# Tuning a minibinder against a DUF3223 domain

The surface this binder covers has a helical face rich in lysines, a flexible-looking N-terminal tail beside it, and a pair of strands bearing aromatic and small polar side chains. It belongs to a DUF3223 domain-containing protein from Alphaproteobacteria. Every structure and binding effect described here is a computational prediction, not a measurement.

Target sequence: MGKKKPVNLSSGLTFEAAGKANAYFKKVLNDTPLDQAVSPDNLSNVLALYKDYCNAVPGHDVPHKPINVFRRWNNDERPNGSYVTTSCFYVHFDNGAEKAFSYSKAVSAIANHFG

Starting binder: SESISEVLARIRRRVNRKIRRLKAQPNPSVSEVQAVQNEMEDQLFEVWDEVDDDDEEKETMAVLEMFEEILSEIRRDVERRKQ

Predicted structure:
């Protein structure tokens, strides 16, 4: 069939195609109440998604240990001055910082870099 | 069978119709906006399963980002009315 790019996470979780990975992390996000941490069962996979994303995009990483992931509203201002307001994953680090990331951009970057 | 561009065009028409209905409501709720976003994402992620080149993936991502922007504007309007 088509030449699907698999997504193989460092946690051991694998997907045959990027769309399946996207659907998986959409469910994880939507199952997490706003301003709450992702469930313990999902934490390692979402952290792996973030870490693998950072490895796929050189210079993207933060020099602190990611320890948790929350669901929060993100207000992302586009270069044209418009806004995208969506809920997304926020990684919490051991220094108290947090950083938003898009699971769909992460999946795409991982599929293109490692796949 | 249908090309990825033809599938995306059909999805754009379907989602745009749902957005028009949402904008026609006098008091849409945040949950109604989220339901449209969830349906849009479900359809686009099915397309993503069948994408096999970079141009098709970029087109699919662009459609997703376009609708996220439109739905975000509607969501902000809904939140303003709650003030």

The 83-residue binder met the target with its second and third helices and the loop between them. Each variant was compared with the parent sequence, meaning the best design up to that point. Swaps always refer to the binder.

## F45D

In the second helix, F45 rested against target N22, K26 and Y103. Swapping it for aspartate was predicted to be damaging. The variant could not be placed reliably on the target, perhaps because a short, charged side chain cannot cover the surface a ring does.

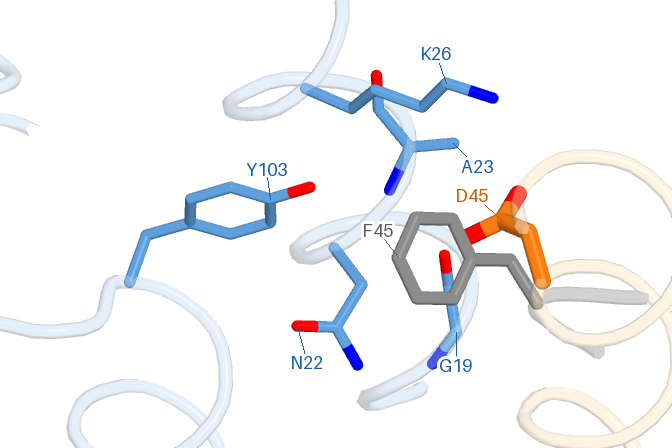
F45D overlaid on the parent's pose near target N22, K26 and Y103, with the old side chain gray, the new one orange and target residues blue. Here and below, any dashes link polar atoms that lie close in one sampled model; only those that persist from model to model count as bonds in the text.

## F45T

Threonine was next to replace the ring lying against target N22, K26 and Y103. It came out behind in the prediction, with its placement uncertain. Threonine is uncharged, so removing the ring may have been harmful in itself.

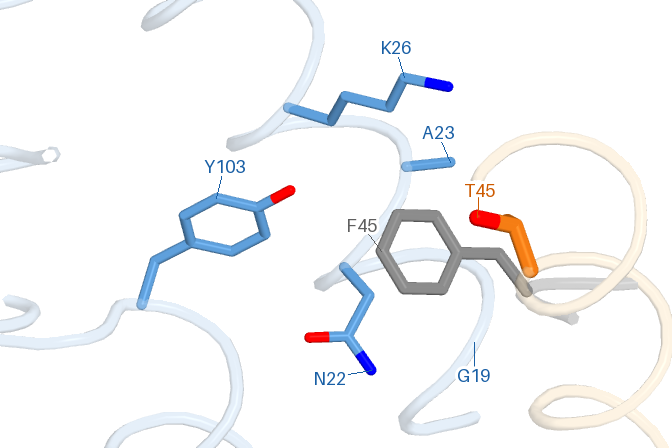
F45T overlaid on the parent's pose near target N22, K26 and Y103.

## D42E and E69Y

D42 formed a salt bridge with target K26, while E69, in the third helix, hydrogen-bonded to target S82 and touched V84. The predicted effect of swapping both was negative. No dependable binding arrangement emerged, and neither swap could be singled out.

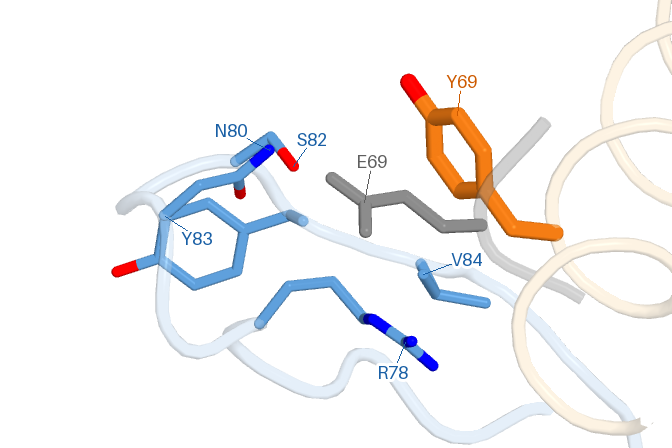
E69Y near target R78, S82 and V84.

## F45Y and D52N

This variant added a hydroxyl to the ring facing target N22, K26 and Y103, and neutralized loop residue D52, which touched target G2. The pair was predicted to be tolerated, with no clear gain, and the parent stayed. Y45 kept the ring's contacts and hydrogen-bonded to target Y103, while N52 only grazed target M1 and K3. Either aromatic ring seemed to fit.

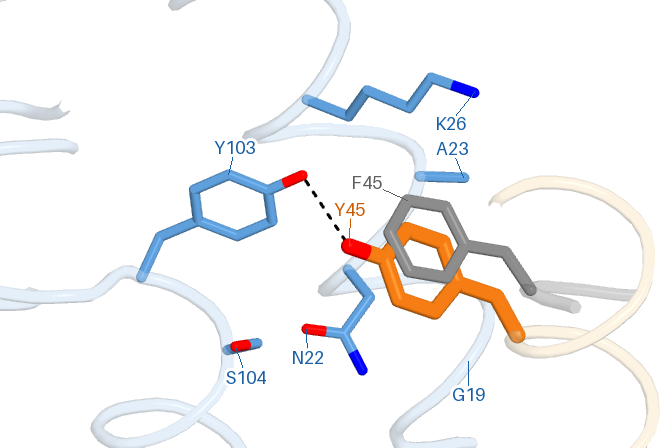
F45Y near target N22, K26 and Y103.

## D42E and F45L

Both D42 and F45 contacted target K26, one through charge and the other through its ring. Swapping them together was expected to hurt, and the modelled placement became unreliable. Leucine may be a poor substitute for a flat ring, but D42E could also have been responsible.

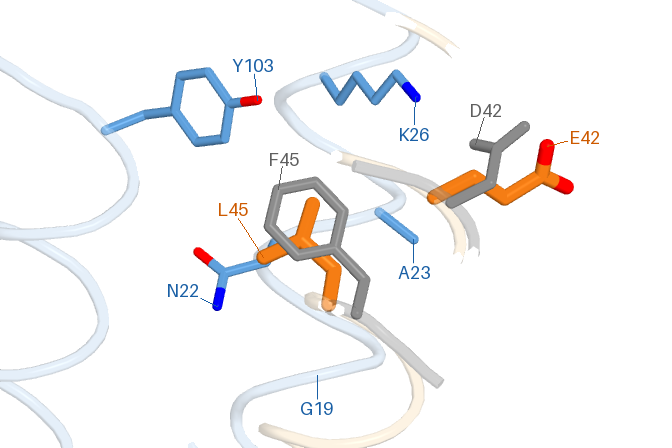
F45L and D42E overlaid on the parent's pose near target N22, K26 and Y103.

## D52H

Histidine replaced the loop aspartate beside target G2. Predicted binding was essentially unchanged, so the parent was retained. H52 still touched G2 and hydrogen-bonded to the backbone of target M1, but a bond at the very tip of a chain may be worth little.

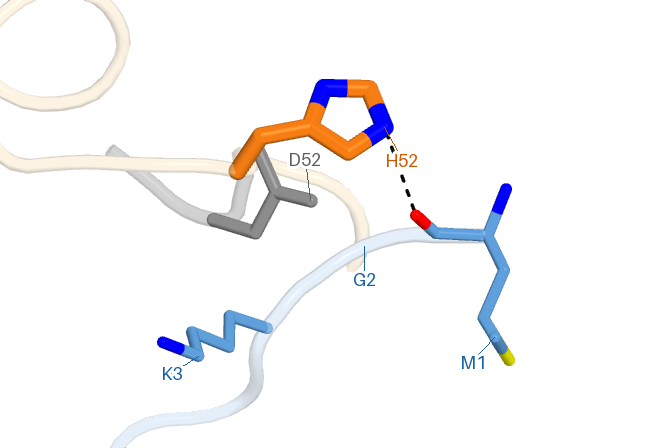
D52H beside target M1, G2 and K3.

## R76Y

R76, in the third helix, hydrogen-bonded to target T85 and the backbone of Y83. Tyrosine here was predicted to boost binding, and R76Y entered the parent sequence. The ring lay against target Y83 and V84, while binder E69 shifted from target S82 toward R78. Covering these nonpolar side chains probably repaid the lost hydrogen bonds.

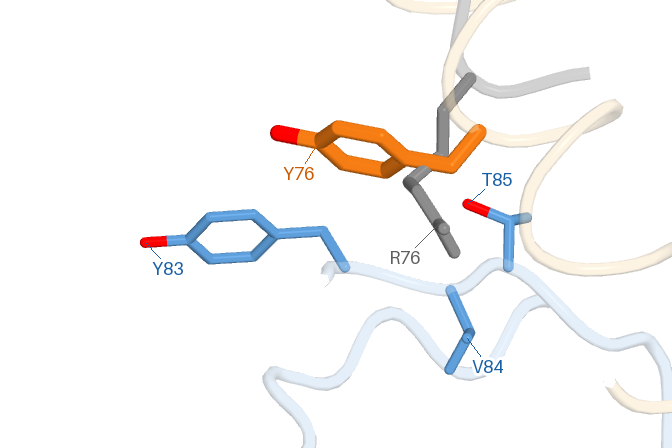
R76Y near target Y83, V84 and T85.

## S72G

One helical turn away, S72 touched target V84 and shared a backbone-to-backbone hydrogen bond with T85. With glycine, the predicted effect was strongly positive, and the swap was kept. The backbone bond survived, although binder Y76 lost touch with V84. Glycine usually destabilizes helices, but here the absence of a side chain may have let the helix sit more comfortably against the target strand.

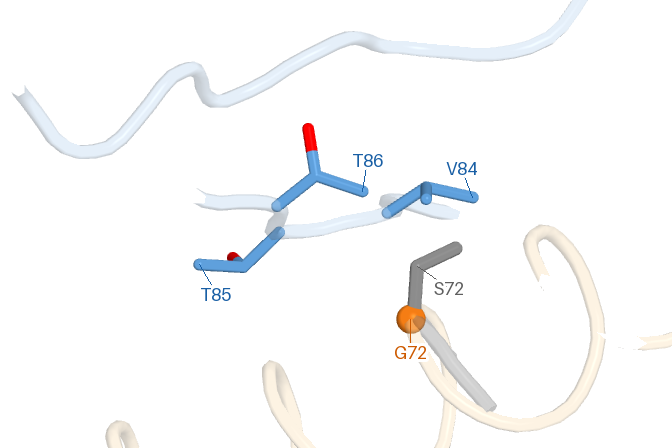
S72G beside target V84, T85 and T86.

## E50R and D52I

In the loop, E50 had no lasting contact with the target, and D52 now merely brushed target K3. The double swap came out ahead in the prediction and became the parent sequence. I52 formed a backbone-to-backbone hydrogen bond with K3, while R50 hardly reached target K4. Binder V51 also gained contact with target G2 and K3, and binder W48 with target A18. Isoleucine favors an extended backbone, which may suit pairing with the tail, though the credit belongs to the two swaps jointly.

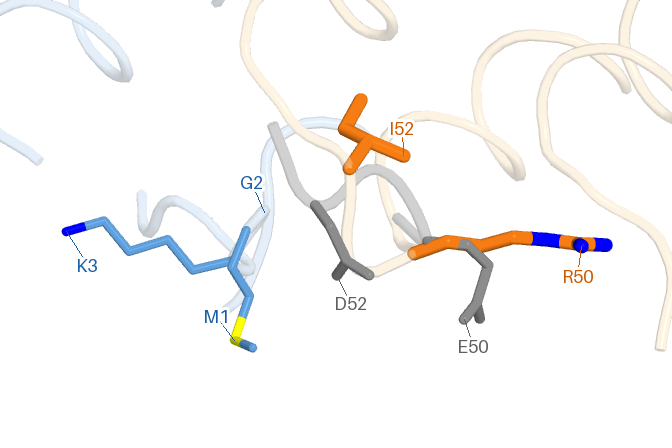
D52I and E50R near target M1, G2 and K3.

## F45D with the altered loop

In this parent, F45 covered target N22, A23, K26 and Y103. Aspartate was predicted to diminish binding sharply. D45 formed a salt bridge with K26, but the ring's packing vanished, and binder N38 lost its hold on target K26 and N30. A charge pair apparently could not replace that broad contact.

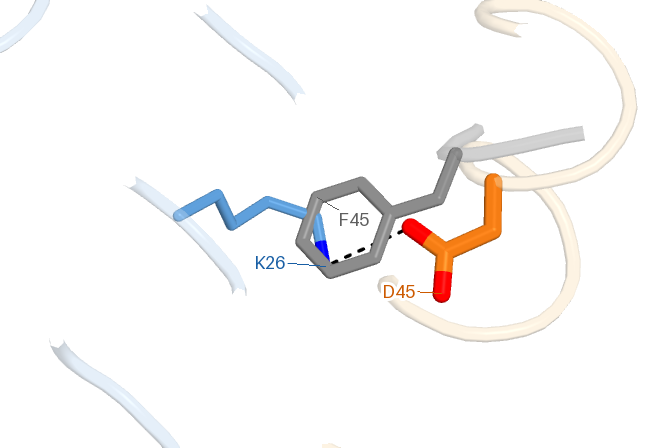
F45D beside target K26, with the old binder overlaid on the new pose.

## N38E

N38, in the second helix, leaned on target K26, shared a backbone hydrogen bond with it, and also hydrogen-bonded to target N30. Glutamate was predicted to be highly damaging. Only the backbone bond remained, and farther away binder I52 lost its pairing with target K3. Asparagine's shorter amide, which can donate as well as accept hydrogen bonds, probably fitted better.

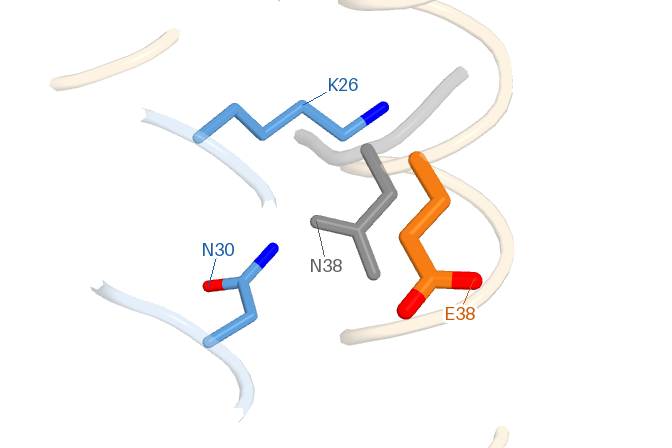
N38E near target K26 and N30.

## I52S and E73D

I52 paired with the backbone of target K3, and E73, in the third helix, hydrogen-bonded to target S82. This variant fell far behind in the prediction and had no trustworthy placement. Serine may have loosened the loop, or aspartate may have been too short, but the two effects could not be separated.

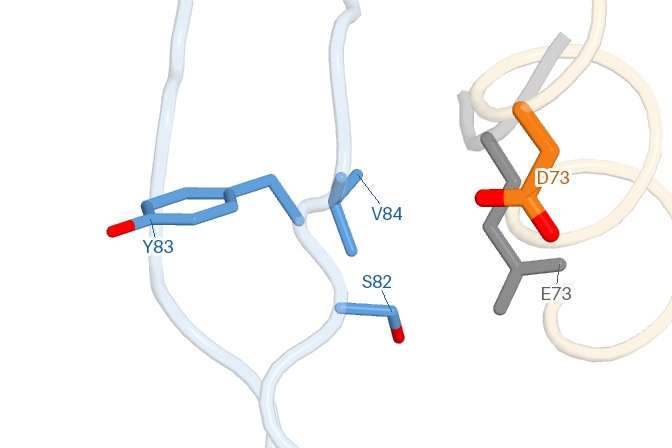
E73D near target S82, Y83 and V84.

## I52M

Here only the isoleucine paired with target K3 was swapped. Methionine was expected to hurt. It kept the backbone bond and touched target G2, K3 and K4, but binder V51 lost contact with the tail, and a salt bridge between binder E65 and target K105 disappeared. Branched isoleucine may hold the loop in shape better than flexible methionine.

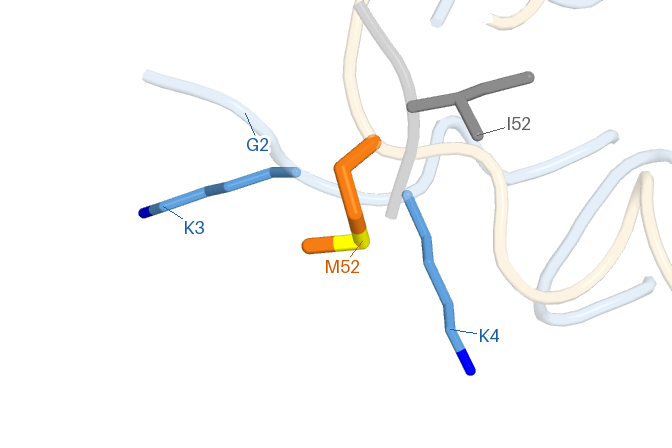
I52M beside target G2, K3 and K4.

## E57Y and G72D

E57, early in the third helix, hydrogen-bonded to target S108, while G72 bonded to the backbone of target T85. The predicted effect of this pair was strongly negative, and the binder's position could not be established. Aspartate may have crowded the strand, consistent with the earlier preference for glycine, though E57Y may have contributed.

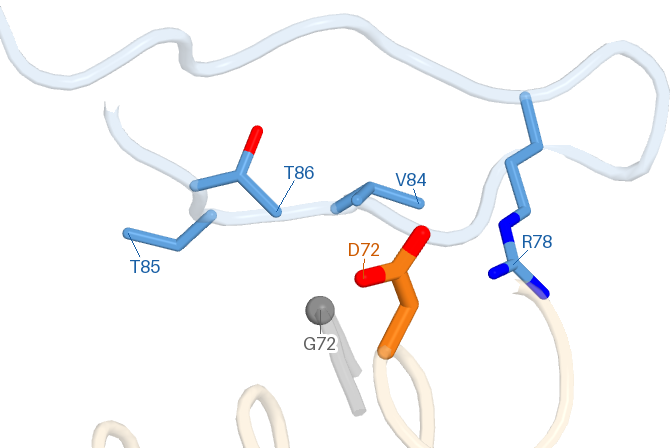
G72D near target V84, T85 and T86.

## D53Q and E73N

These swaps removed two negative charges: loop residue D53, which touched target M1, and E73, which bonded to target S82. Together they were predicted to diminish binding. Q53 found no consistent partner, N73 bonded to the backbone of target Y83 instead, and binder W48 and V51 lost target contacts. Less charge complementarity with the lysine-rich target is one possible explanation.

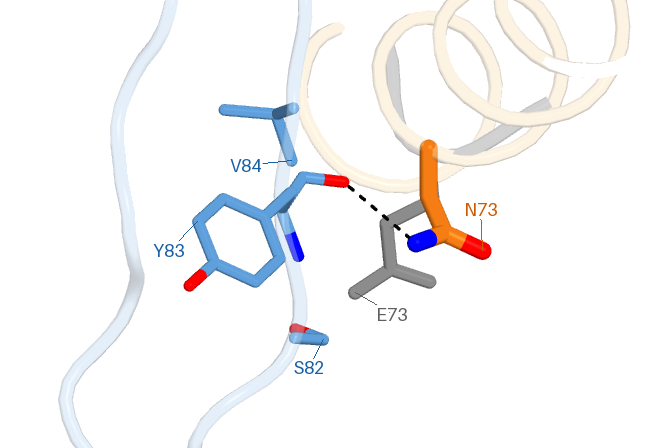
E73N near target S82, Y83 and V84.

## V51P and R75I

V51 touched target G2 and K3 from the loop. In the third helix, R75 lay against target W73 and T85 and hydrogen-bonded to the T85 backbone. The combination was predicted to be advantageous, and both swaps were carried forward. P51 settled against target K3 and K4, I75 kept the packing without the hydrogen bond, and binder V30 regained contact with W73. Proline may have stiffened the loop and isoleucine may suit the tryptophan, but neither was tested alone.

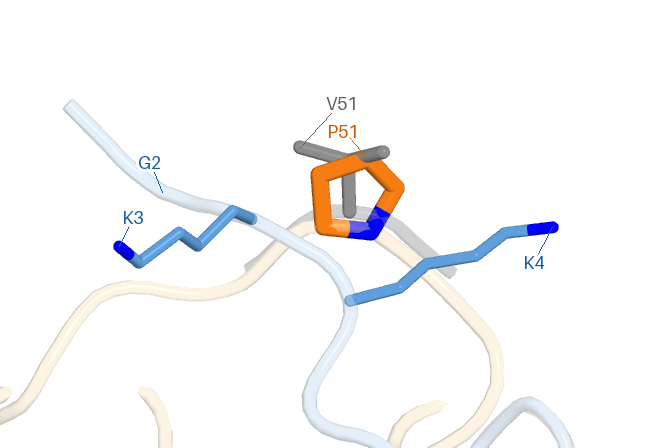
V51P beside target G2, K3 and K4.

## F45D alongside P51 and I75

F45 now spanned target G19, N22, A23, K26 and Y103. Aspartate came out behind in the prediction. D45 touched G19 and hydrogen-bonded to N22 but left the rest of that patch, and binder E41 lost its salt bridge with K26. The ring seemed to support its neighbors' contacts as well as its own.

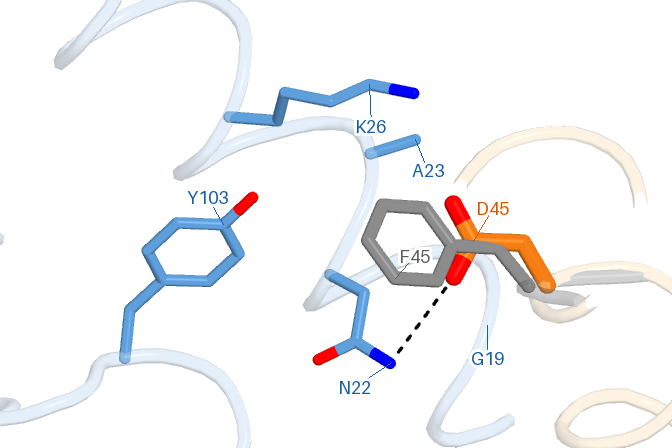
F45D near target G19, N22, K26 and Y103.

## E69R

E69 lay against target R78 and formed a salt bridge with it. Reversing the charge was predicted to be tolerated, with no advantage, so the parent stayed. R69 made only glancing contact with target R78 and V84, suggesting that the salt bridge contributed little.

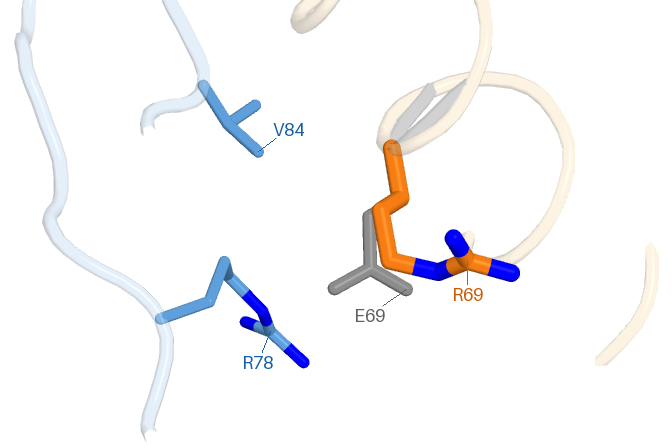
E69R near target R78 and V84.

## The resulting design

The best design carried E50R, V51P, D52I, S72G, R75I and R76Y. It came out far ahead of the starting binder in the prediction, with a confidently modelled interface.

Final binder: SESISEVLARIRRRVNRKIRRLKAQPNPSVSEVQAVQNEMEDQLFEVWDRPIDDDEEKETMAVLEMFEEILGEIIYDVERRKQ

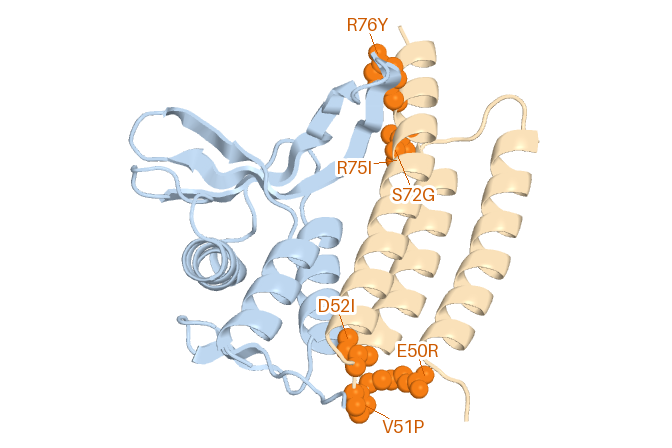
The final complex, with the target pale blue, the binder pale orange and side chains that differ from the start as orange spheres.

## What this target wants

On the helical face, the predictions favor an aromatic ring at binder position 45 and asparagine at 38, with acidic E41 and D42 meeting target K26 and D49 meeting target K20. Along the strands, they favor glycine at binder position 72 for a close backbone approach and tyrosine at 76 against target Y83. Isoleucine at 75, against target W73, was favored together with proline at 51. At the tail, they favor isoleucine at binder position 52, its backbone paired with target K3.

The predictions argue against small polar residues at 45, glutamate at 38 and methionine at 52. Aspartate at 72 and shorter side chains at 73 also warrant caution, though they appeared only in double swaps. Overall, a close fit seemed to matter more than an added hydrogen bond or salt bridge.